Researcher: How can a small helical binder cover exposed hydrophobic side chains while also accommodating the charged groups beside them? That is the problem at this site on the Retrotransposon gag domain-containing protein from Polyphaga.

The target sequence is MEYVKQPREMSMDGDLGLNWKKFKARFEIYIKATGINNKGTEENRIACLLHCMGEDAQEIFETFELSEQKKESYKEVVKAFEDYFVPKSNPSVERHKFNTRIQRPGENFDTFLGELKKLAANCEFAQMKDELIKDRIV

The starting 80-residue minibinder is SSPMAEVLAFISNRLGDEQLVRFLGEMKENMPNFFNRILIFLLKQSREEFRQLPGLDPEEKLRVVAALIKKYVREAEARQ

Computed backbone of the complex, before any changes:
Amino acid sequence: MEYVKQPREMSMDGDLGLNWKKFKARFEIYIKATGINNKGTEENRIACLLHCMGEDAQEIFETFELSEQKKESYKEVVKAFEDYFVPKSNPSVERHKFNTRIQRPGENFDTFLGELKKLAANCEFAQMKDELIKDRIV
Amino acid sequence: SSPMAEVLAFISNRLGDEQLVRFLGEMKENMPNFFNRILIFLLKQSREEFRQLPGLDPEEKLRVVAALIKKYVREAEARQ
């Protein structure tokens, strides 16, 4: 039915913000090449997006807290994915906000937060390191 | 094991069920990007259970996420 090969699925590994931006660029070309961007309904564009993004993204979409009206808007669905995958602030800023918001007089909790921040930083560093290795191979 | 597995073990082993639910709520609000990475990790580890989340209100979602974390950690530690 379609004569244009659909784009590869979005990778859920590594830099999710970069992966989303790369997928979106491929998808925008695809819907332009097939004419779906002009002749399809909002529902058709959303279904096409979810199909091309792959099963993991479809599962994540089902957890979004969007009104039924927003779920029927292509623009709103794309915005929701972007908000989900693309960081809005620096990870260090997020960790600072987390610490200050749940800061309390409890001494054991402050120690717990310190350990958690170290573990989270290591998790983010490991993800970044994996991305740099992939880039060096290519 | 993986750095994310270490984070989940740390919070699961130090927090009771209700404490974990509350803590995840604070993380979702204050560290949304990291919270979302936890969700993606759980999707890959517990896909069938992850499918419980659609349709639940926000607090029930946090309770299911907490249960998934506890289950994952219990199973991962049993493999050692």
């Amino acid at each position: 039915m379609e004569y244009v090969k659909q784009p590869r699925e979005m990778s859920m590994d590594g830099d999710l913000g970069l992966n989303w931006k790369k997928f979106k660029a491929r998808f925008e070309i695809y819907i332009k090449a097939t004419g779906i961007n002009n002749k399809g309904t909002e529902e058709n564009r959303i279904a096409c997006l979810l199909h091309c993004m792959g099963e993991d993204a479809q599962e994540i979409f089902e957890t979004f807290e969007l009104s039924e009206q927003k779920k029927e808007s292509y623009k709103e669905v794309v915005k929701a994915f972007e908000d989900y995958f693309v960081p809005k602030s620096n990870p260090s800023v997020e960790r600072h906000k987390f610490n200050t918001r749940i800061q309390r007089p409890g001494e054991n909790f402050d120690t717990f937060l310190g350990e958690l921040k170290k573990l989270a930083a290591n998790c983010e560093f490991a993800q970044m390191k994996d991305e740099l290795i992939k880039d060096r191979i290519v | 094991s993986s750095p994310m597995a270490e984070v989940l073990a740390f919070i699961s082993n130090r927090l009771g069920d209700e404490q974990l639910v509350r803590f995840l709520g604070e993380m979702k609000e204050n560290m949304p990007n990291f919270f979302n990475r936890i969700l993606i990790f759980l999707l890959k580890q517990s896909r069938e259970e992850f499918r419980q989340l659609p349709g639940l209100d926000p607090e029930e979602k946090l309770r299911v996420v907490a249960a998934l974390i506890k289950k994952y950690v219990r199973e991962a530690e049993a493999r050692q």

Modeller: Every structure and outcome here is computed, with none measured in a laboratory. Each mutant is compared with the template, the best design so far, and swaps always name binder residues.

Researcher: In the first helix, F10 lies against target F112, E115, L116 and L119. L39 grazes target Y84, and L43 rests on target D56, E59 and I60. What does F10D+L39A+L43E do to binding?

Modeller: It greatly weakens predicted binding, leaving no reliable docked arrangement. Carboxylates facing a largely hydrophobic patch and an acidic one are plausible causes.

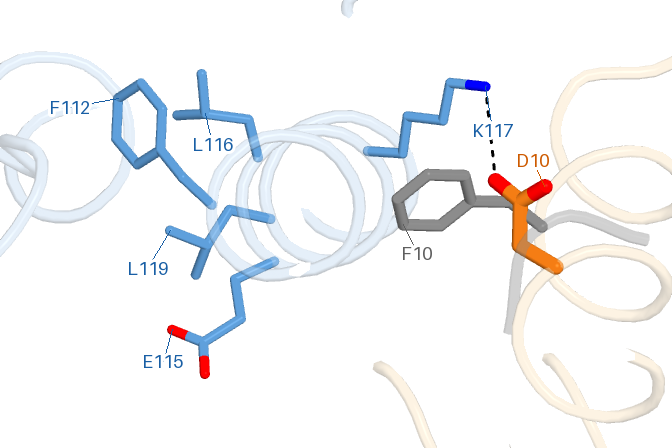
F10D near target F112, E115, L116 and L119, with the old side chain gray, the new orange and target residues blue. The close-ups each come from a single predicted structure, whose polar contacts are dashed; the text follows the consensus of the predictions, so the two can differ.

Researcher: M4 touches target C123, while N30 contacts target F98 and hydrogen-bonds to R101. Does M4S+F10G+N30H, which also removes the F10 ring, reduce affinity?

Modeller: Yes, predicted affinity falls sharply, and the binder's placement becomes uncertain. Serine and glycine offer little hydrophobic surface, and glycine may also loosen the helix.

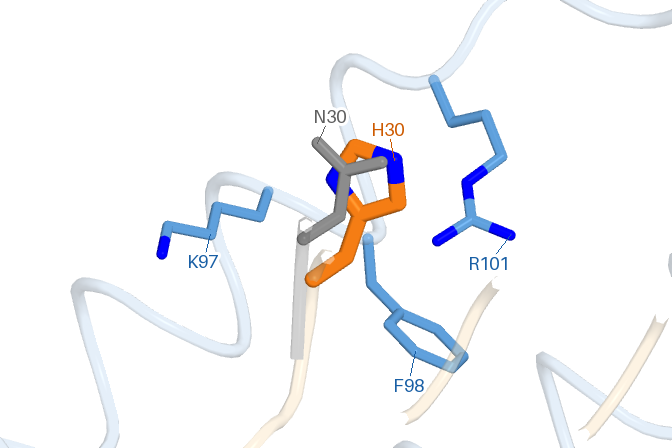
N30H with target K97, F98 and R101.

Researcher: R22 sits near the like-charged target R104, and E26 touches target I102. Would F10H+R22A+E26K, with a different ring at 10, hurt binding?

Modeller: Yes, it's predicted to hurt. H10 keeps most of phenylalanine's partners but loses target L116. A22 makes no lasting contact, while K26 puts positive charge near target R101, perhaps trading one repulsion for another.

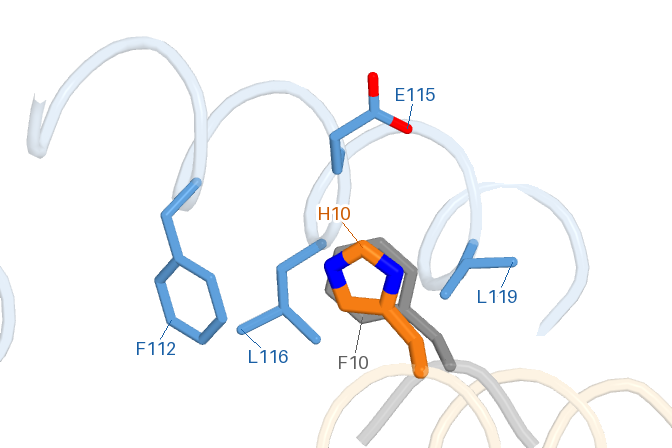
F10H with target F112, E115, L116 and L119.

Researcher: In the fourth helix, R51 forms salt bridges with target E55 and E59, and L53 touches target T63. Does L43N+R51Y+L53R, also replacing the leucine over target I60, improve complementarity?

Modeller: No, modelled binding is far worse, with no trustworthy complex. Tyrosine cannot replace those salt bridges, and the other swaps sacrifice hydrophobic side chains, so any could contribute.

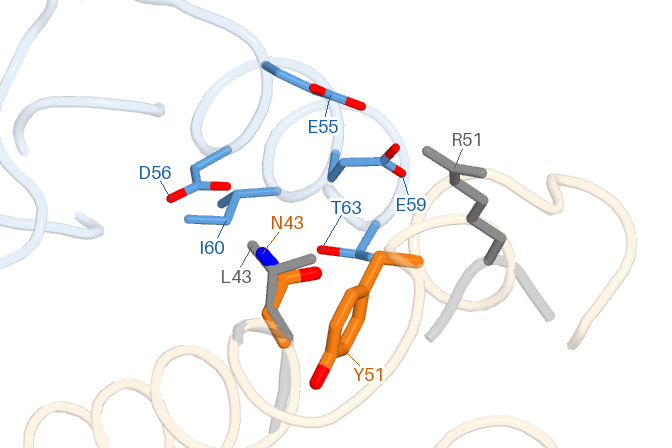
L43N and R51Y laid onto the earlier pose, with target E55, D56, E59 and I60.

Researcher: K28 pairs with target E65. What does R22Y+K28R+L53F do, given that it also alters the neighbours of target R104 and T63?

Modeller: It severely weakens predicted binding. Added bulk may be responsible, but without a dependable structure the contacts cannot explain it.

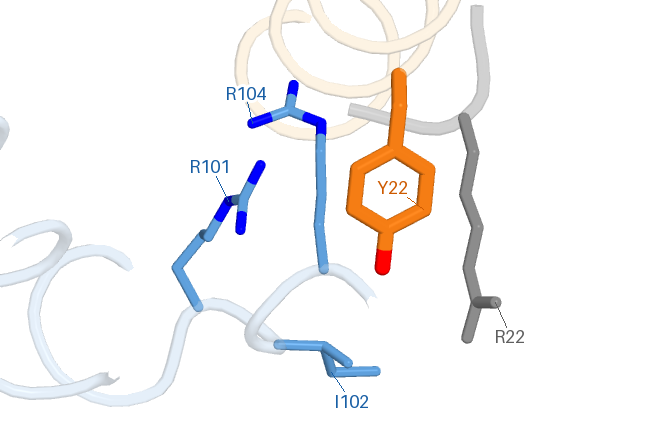
R22Y with target R101, I102 and R104.

Researcher: In the second helix, F23 nestles among target F98, I102, F112 and L116, with E26 also on I102. Loop residue P54 touches target E62. Does F23L+E26D+P54A reduce affinity?

Modeller: No, it raises predicted affinity, and this becomes the template. L23 retains target F98 and L116, while D26 reaches F98 as well as I102. A54 stays on target E62, and neighbouring G55 gains a backbone hydrogen bond to that residue. Smaller side chains and a freer loop may allow closer seating, though no swap is isolated.

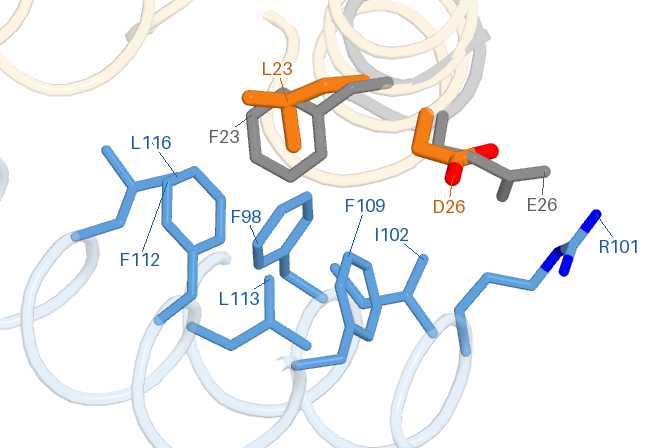
F23L and E26D with target F98, I102, F112 and L116.

Researcher: N13 has no regular partner. In the third helix, F34 touches target A120 and C123, and L43 still faces target D56, E59 and I60. Would N13D+F34L+L43R hurt?

Modeller: No, it should help, according to the prediction, and all these swaps carry forward. R43 forms salt bridges with target D56 and E59 while keeping I60, so arginine's charged tip and hydrocarbon stem both seem useful. L34 now sits on target L116 and A120, and D13 only brushes target R104. The gain belongs to the combination.

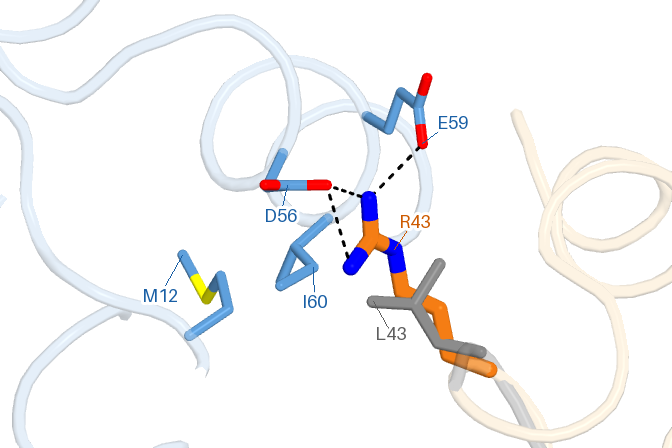
L43R with target M12, D56, E59 and I60.

Researcher: In this template, D26 touches target F98 and hydrogen-bonds to the N99 backbone. R37 skims target Q127, and F50 covers target I60 and T63. Does D26Y+R37F+F50Y improve complementarity?

Modeller: No, predicted binding is essentially unchanged, so the template stays. Y26 loses the hydrogen bond but reaches target L113, F37 meets target P87 and E124, and Y50 trades target I60 for a hydrogen bond to Y84. Gains and losses may cancel.

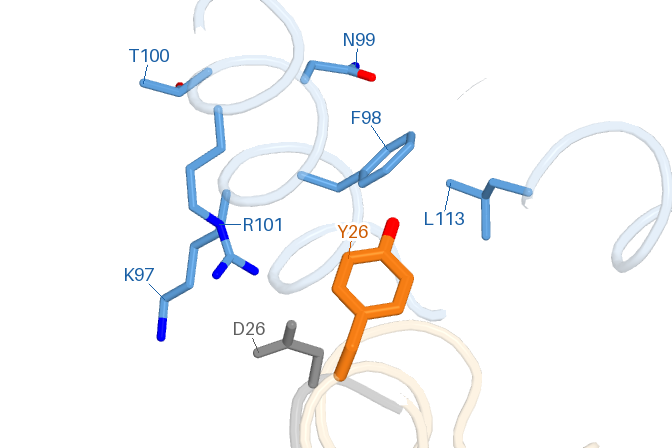
D26Y with target F98, N99 and L113.

Researcher: R14 contacts target R104 and F112, pairs with E107 and bonds backbone to backbone with Q103. K28 still pairs with target E65, and R37 has only its glancing contact. What does R14Y+K28I+R37W do?

Modeller: It weakens predicted binding. Y14 hydrogen-bonds to target R104 and W37 finds target C123 and E124, but the salt bridges to target E107 and E65 disappear. The new contacts probably fail to repay that loss.

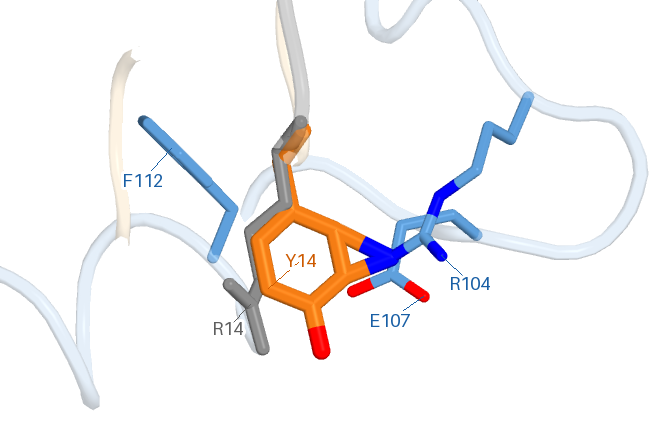
R14Y with target R104, E107 and F112.

Researcher: L23 now lies on target F98 and F112, R43 bridges target D56 and E59, and L53 rests on target T63. Does L23F+R43W+L53S reduce affinity?

Modeller: Yes, the computed drop is large. F23 adds target L116, and W43 reaches target M12 and hydrogen-bonds to E59, but it cannot form salt bridges. S53 hardly reaches target T63. Lost charge pairing and thinner packing there may outweigh the extra aromatic contact.

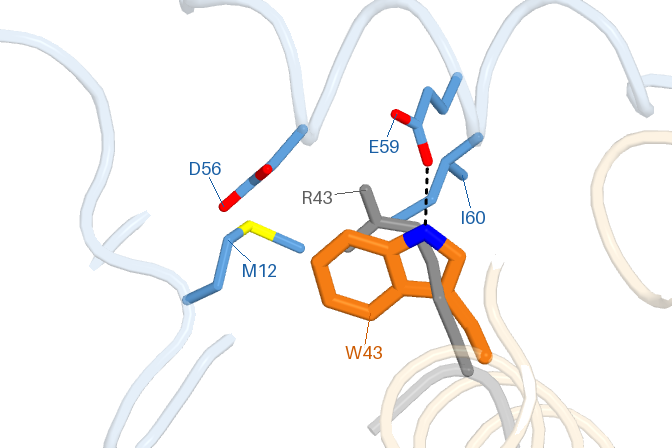
R43W with target M12, D56, E59 and I60.

Researcher: R22 now hydrogen-bonds to the target N99 backbone, and I40 touches target L16 and Y84. K61 bonds to the target T63 backbone and pairs with E65. Would R22N+I40L+K61Q hurt?

Modeller: Yes, it's expected to hurt. L40 keeps the same partners, but N22 loses its hydrogen bond, and Q61 retains only the backbone bond. Losing the charge opposite target E65 is one likely cost.

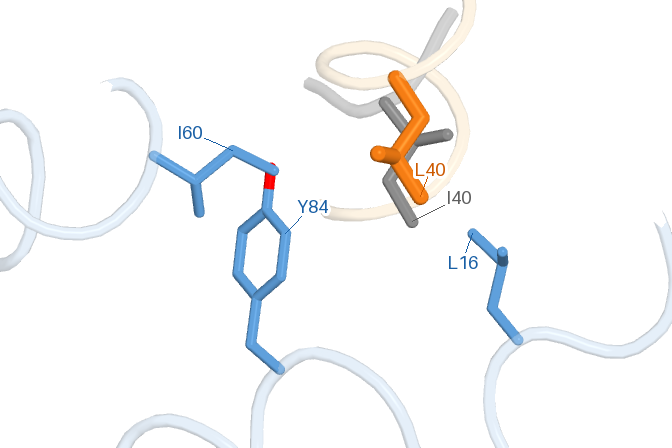
I40L with target L16, I60 and Y84.

Researcher: N33 touches target P87 and hydrogen-bonds to the K88 backbone. N36 bonds to the target D83 backbone and, like I40, touches Y84. Does N33H+N36Q+I40Y improve complementarity?

Modeller: No, predicted binding worsens greatly. Neither H33 nor Q36 keeps its backbone bond, and Y40 loses target Y84. Asparagine's short reach may suit these spots, although the bulky tyrosine could also disturb them.

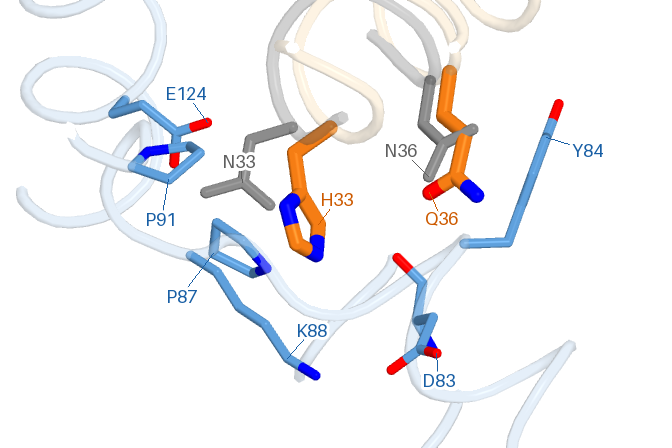
N33H and N36Q with target D83, Y84, P87 and K88.

Researcher: Q19 touches target Q103 and hydrogen-bonds to the R101 backbone. What does F10W+Q19I+D26E do, also enlarging the ring by target F112 and the acid by target N99?

Modeller: It weakens predicted binding substantially, and the binder shifts. W10 loses target F112 and L116, I19 loses contact, and E26 turns to a salt bridge with target R101. P3 and M4 leave target C123, suggesting that the larger ring may displace the first helix.

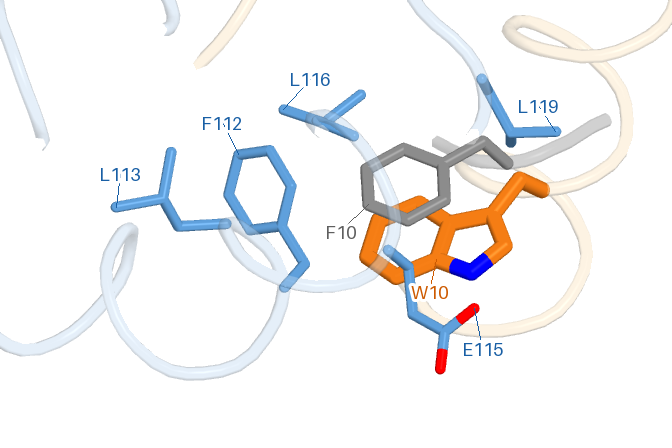
F10W with target F112, E115, L116 and L119, the old binder laid onto the new pose.

Researcher: R47 pairs with target D56 and E59, F50 covers target I60 and T63, and P58 touches target E65. Does R47K+F50I+P58L reduce affinity?

Modeller: Yes, modelled affinity falls. L58 keeps its partner, but K47 pairs only with target D56, and I50 scarcely reaches target T63. Arginine's broad tip and phenylalanine's ring seem better at spanning neighbouring residues.

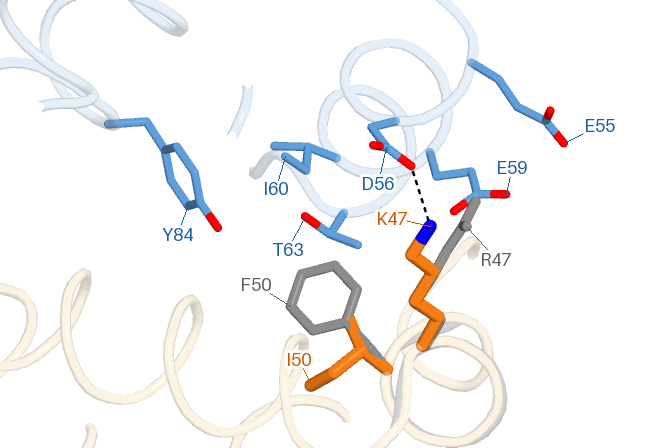
R47K and F50I with target D56, E59, I60 and T63.

Researcher: P3 touches target C123, N36 bonds to the target D83 backbone, and G55 to that of target E62. Would P3A+N36D+G55M hurt?

Modeller: Yes, it's predicted to hurt badly. A3 keeps its contact, but both hydrogen bonds vanish. Aspartate lacks asparagine's side-chain donor and brings negative charge near target D83, while methionine may restrict a loop shape that glycine permits.

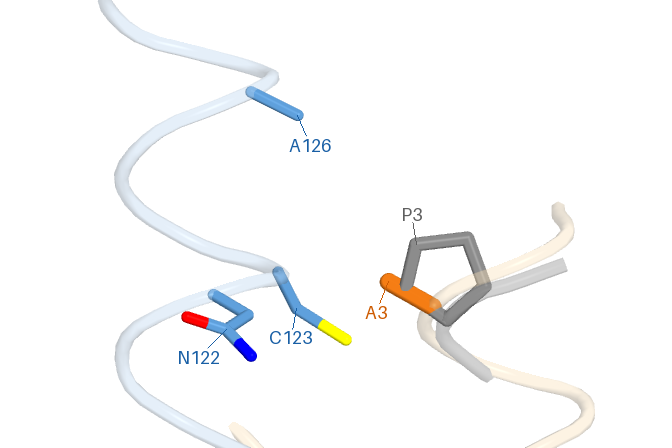
P3A with target N122, C123 and A126.

Researcher: Does N36D+L53K+A54E, changing the residues against target D83, T63 and E62 respectively, improve complementarity?

Modeller: No, predicted binding is much worse, and no convincing arrangement emerges. Both new acids would lie near target acids, making repulsion plausible, though the lysine may contribute too.

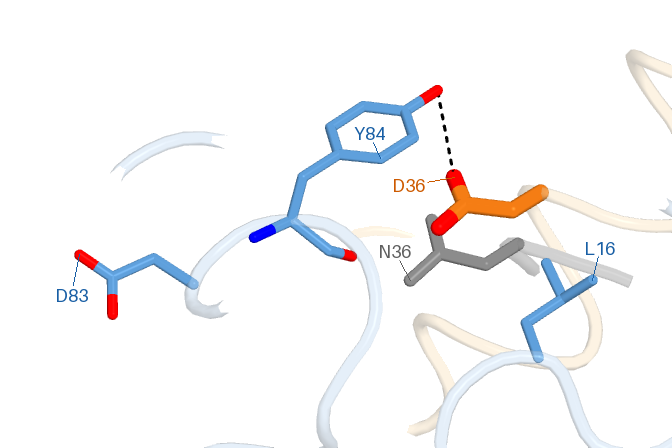
N36D with target L16, D83 and Y84.

Researcher: D26 bonds to target N99, R43 pairs with target D56 and E59, and A54 touches target E62. What does restoring their starting identities with D26E+R43L+A54P do?

Modeller: It weakens predicted binding. E26 keeps target F98 without the hydrogen bond, L43 packs without salt bridges, and P54 stays on target E62. This supports the earlier swaps collectively, without separating them.

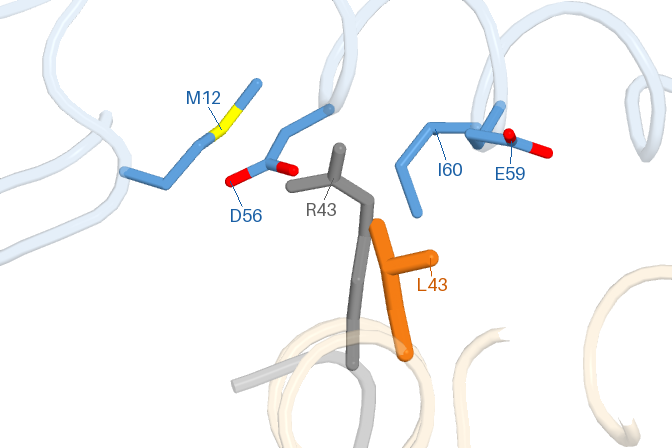
R43L with target M12, D56, E59 and I60.

Researcher: Q19 and K61 bond to the target backbone at R101 and T63, and A54 sits by target E62. Does Q19E+A54F+K61R reduce affinity?

Modeller: Yes, predicted affinity drops steeply. E19 gains a salt bridge with target R104, F54 spreads over target E59, E62 and T63, and R61 still pairs with target E65. Yet both backbone bonds go, along with the one from G55, and that probably matters more.

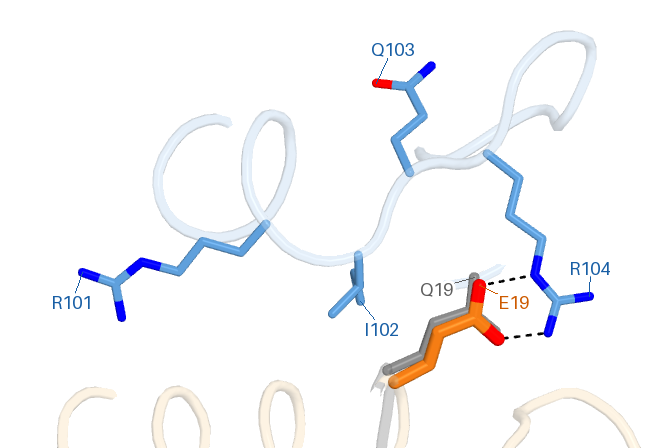
Q19E with target R101, Q103 and R104.

Researcher: R14 pairs with target E107, Q19 bonds to target R101, and N33 bonds to target K88. Would R14K+Q19A+N33E hurt?

Modeller: Yes, the prediction is weaker binding. E33 preserves its backbone bond, but K14 keeps only target F112, and A19 loses contact. Reduced hold on the loop around target Q103 is a likely reason.

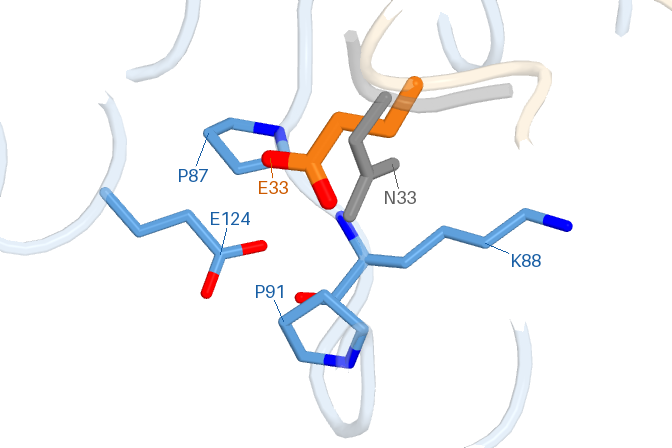
N33E with target P87, K88 and E124.

Researcher: Which design comes out best, and what does this target want?

Modeller: The best carries N13D+F23L+E26D+F34L+L43R+P54A. It is predicted to bind far better than the start, with a confidently modelled interface.

Its sequence is SSPMAEVLAFISDRLGDEQLVRLLGDMKENMPNLFNRILIFLRKQSREEFRQLAGLDPEEKLRVVAALIKKYVREAEARQ

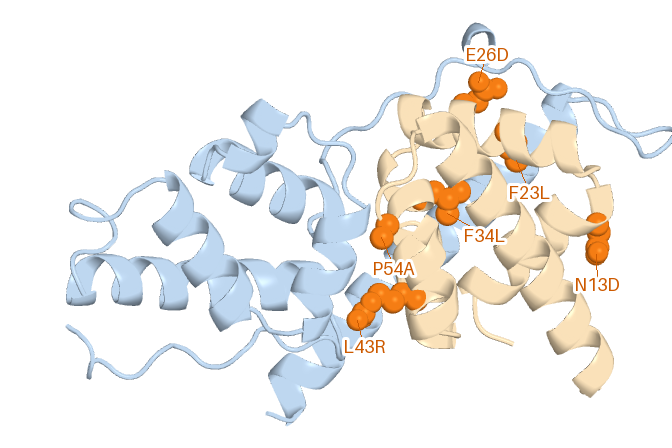
The final complex, target pale blue and binder pale orange, with side chains that differ from the start as orange spheres.

Modeller: Because the swaps come in groups, individual preferences are inferences. The predictions favor phenylalanine at binder position 10 and leucines at 23 and 34 against the hydrophobic surface around target F98, F112 and L116, with I40, F50 and L53 supplying packing elsewhere.

They favor positive binder residues opposite acids: R43, R47 and R51 at target D56 and E59, K28 and K61 at target E65, and R14 at target E107. The binder's Q19, N33, N36 and flexible G55 provide hydrogen bonds to the target backbone, as do R22 and D26, although a mutant with tyrosine at 26 holds steady.

They disfavor replacing binder F10, placing acids beside target acids, and giving up salt bridges or backbone hydrogen bonds for extra bulk.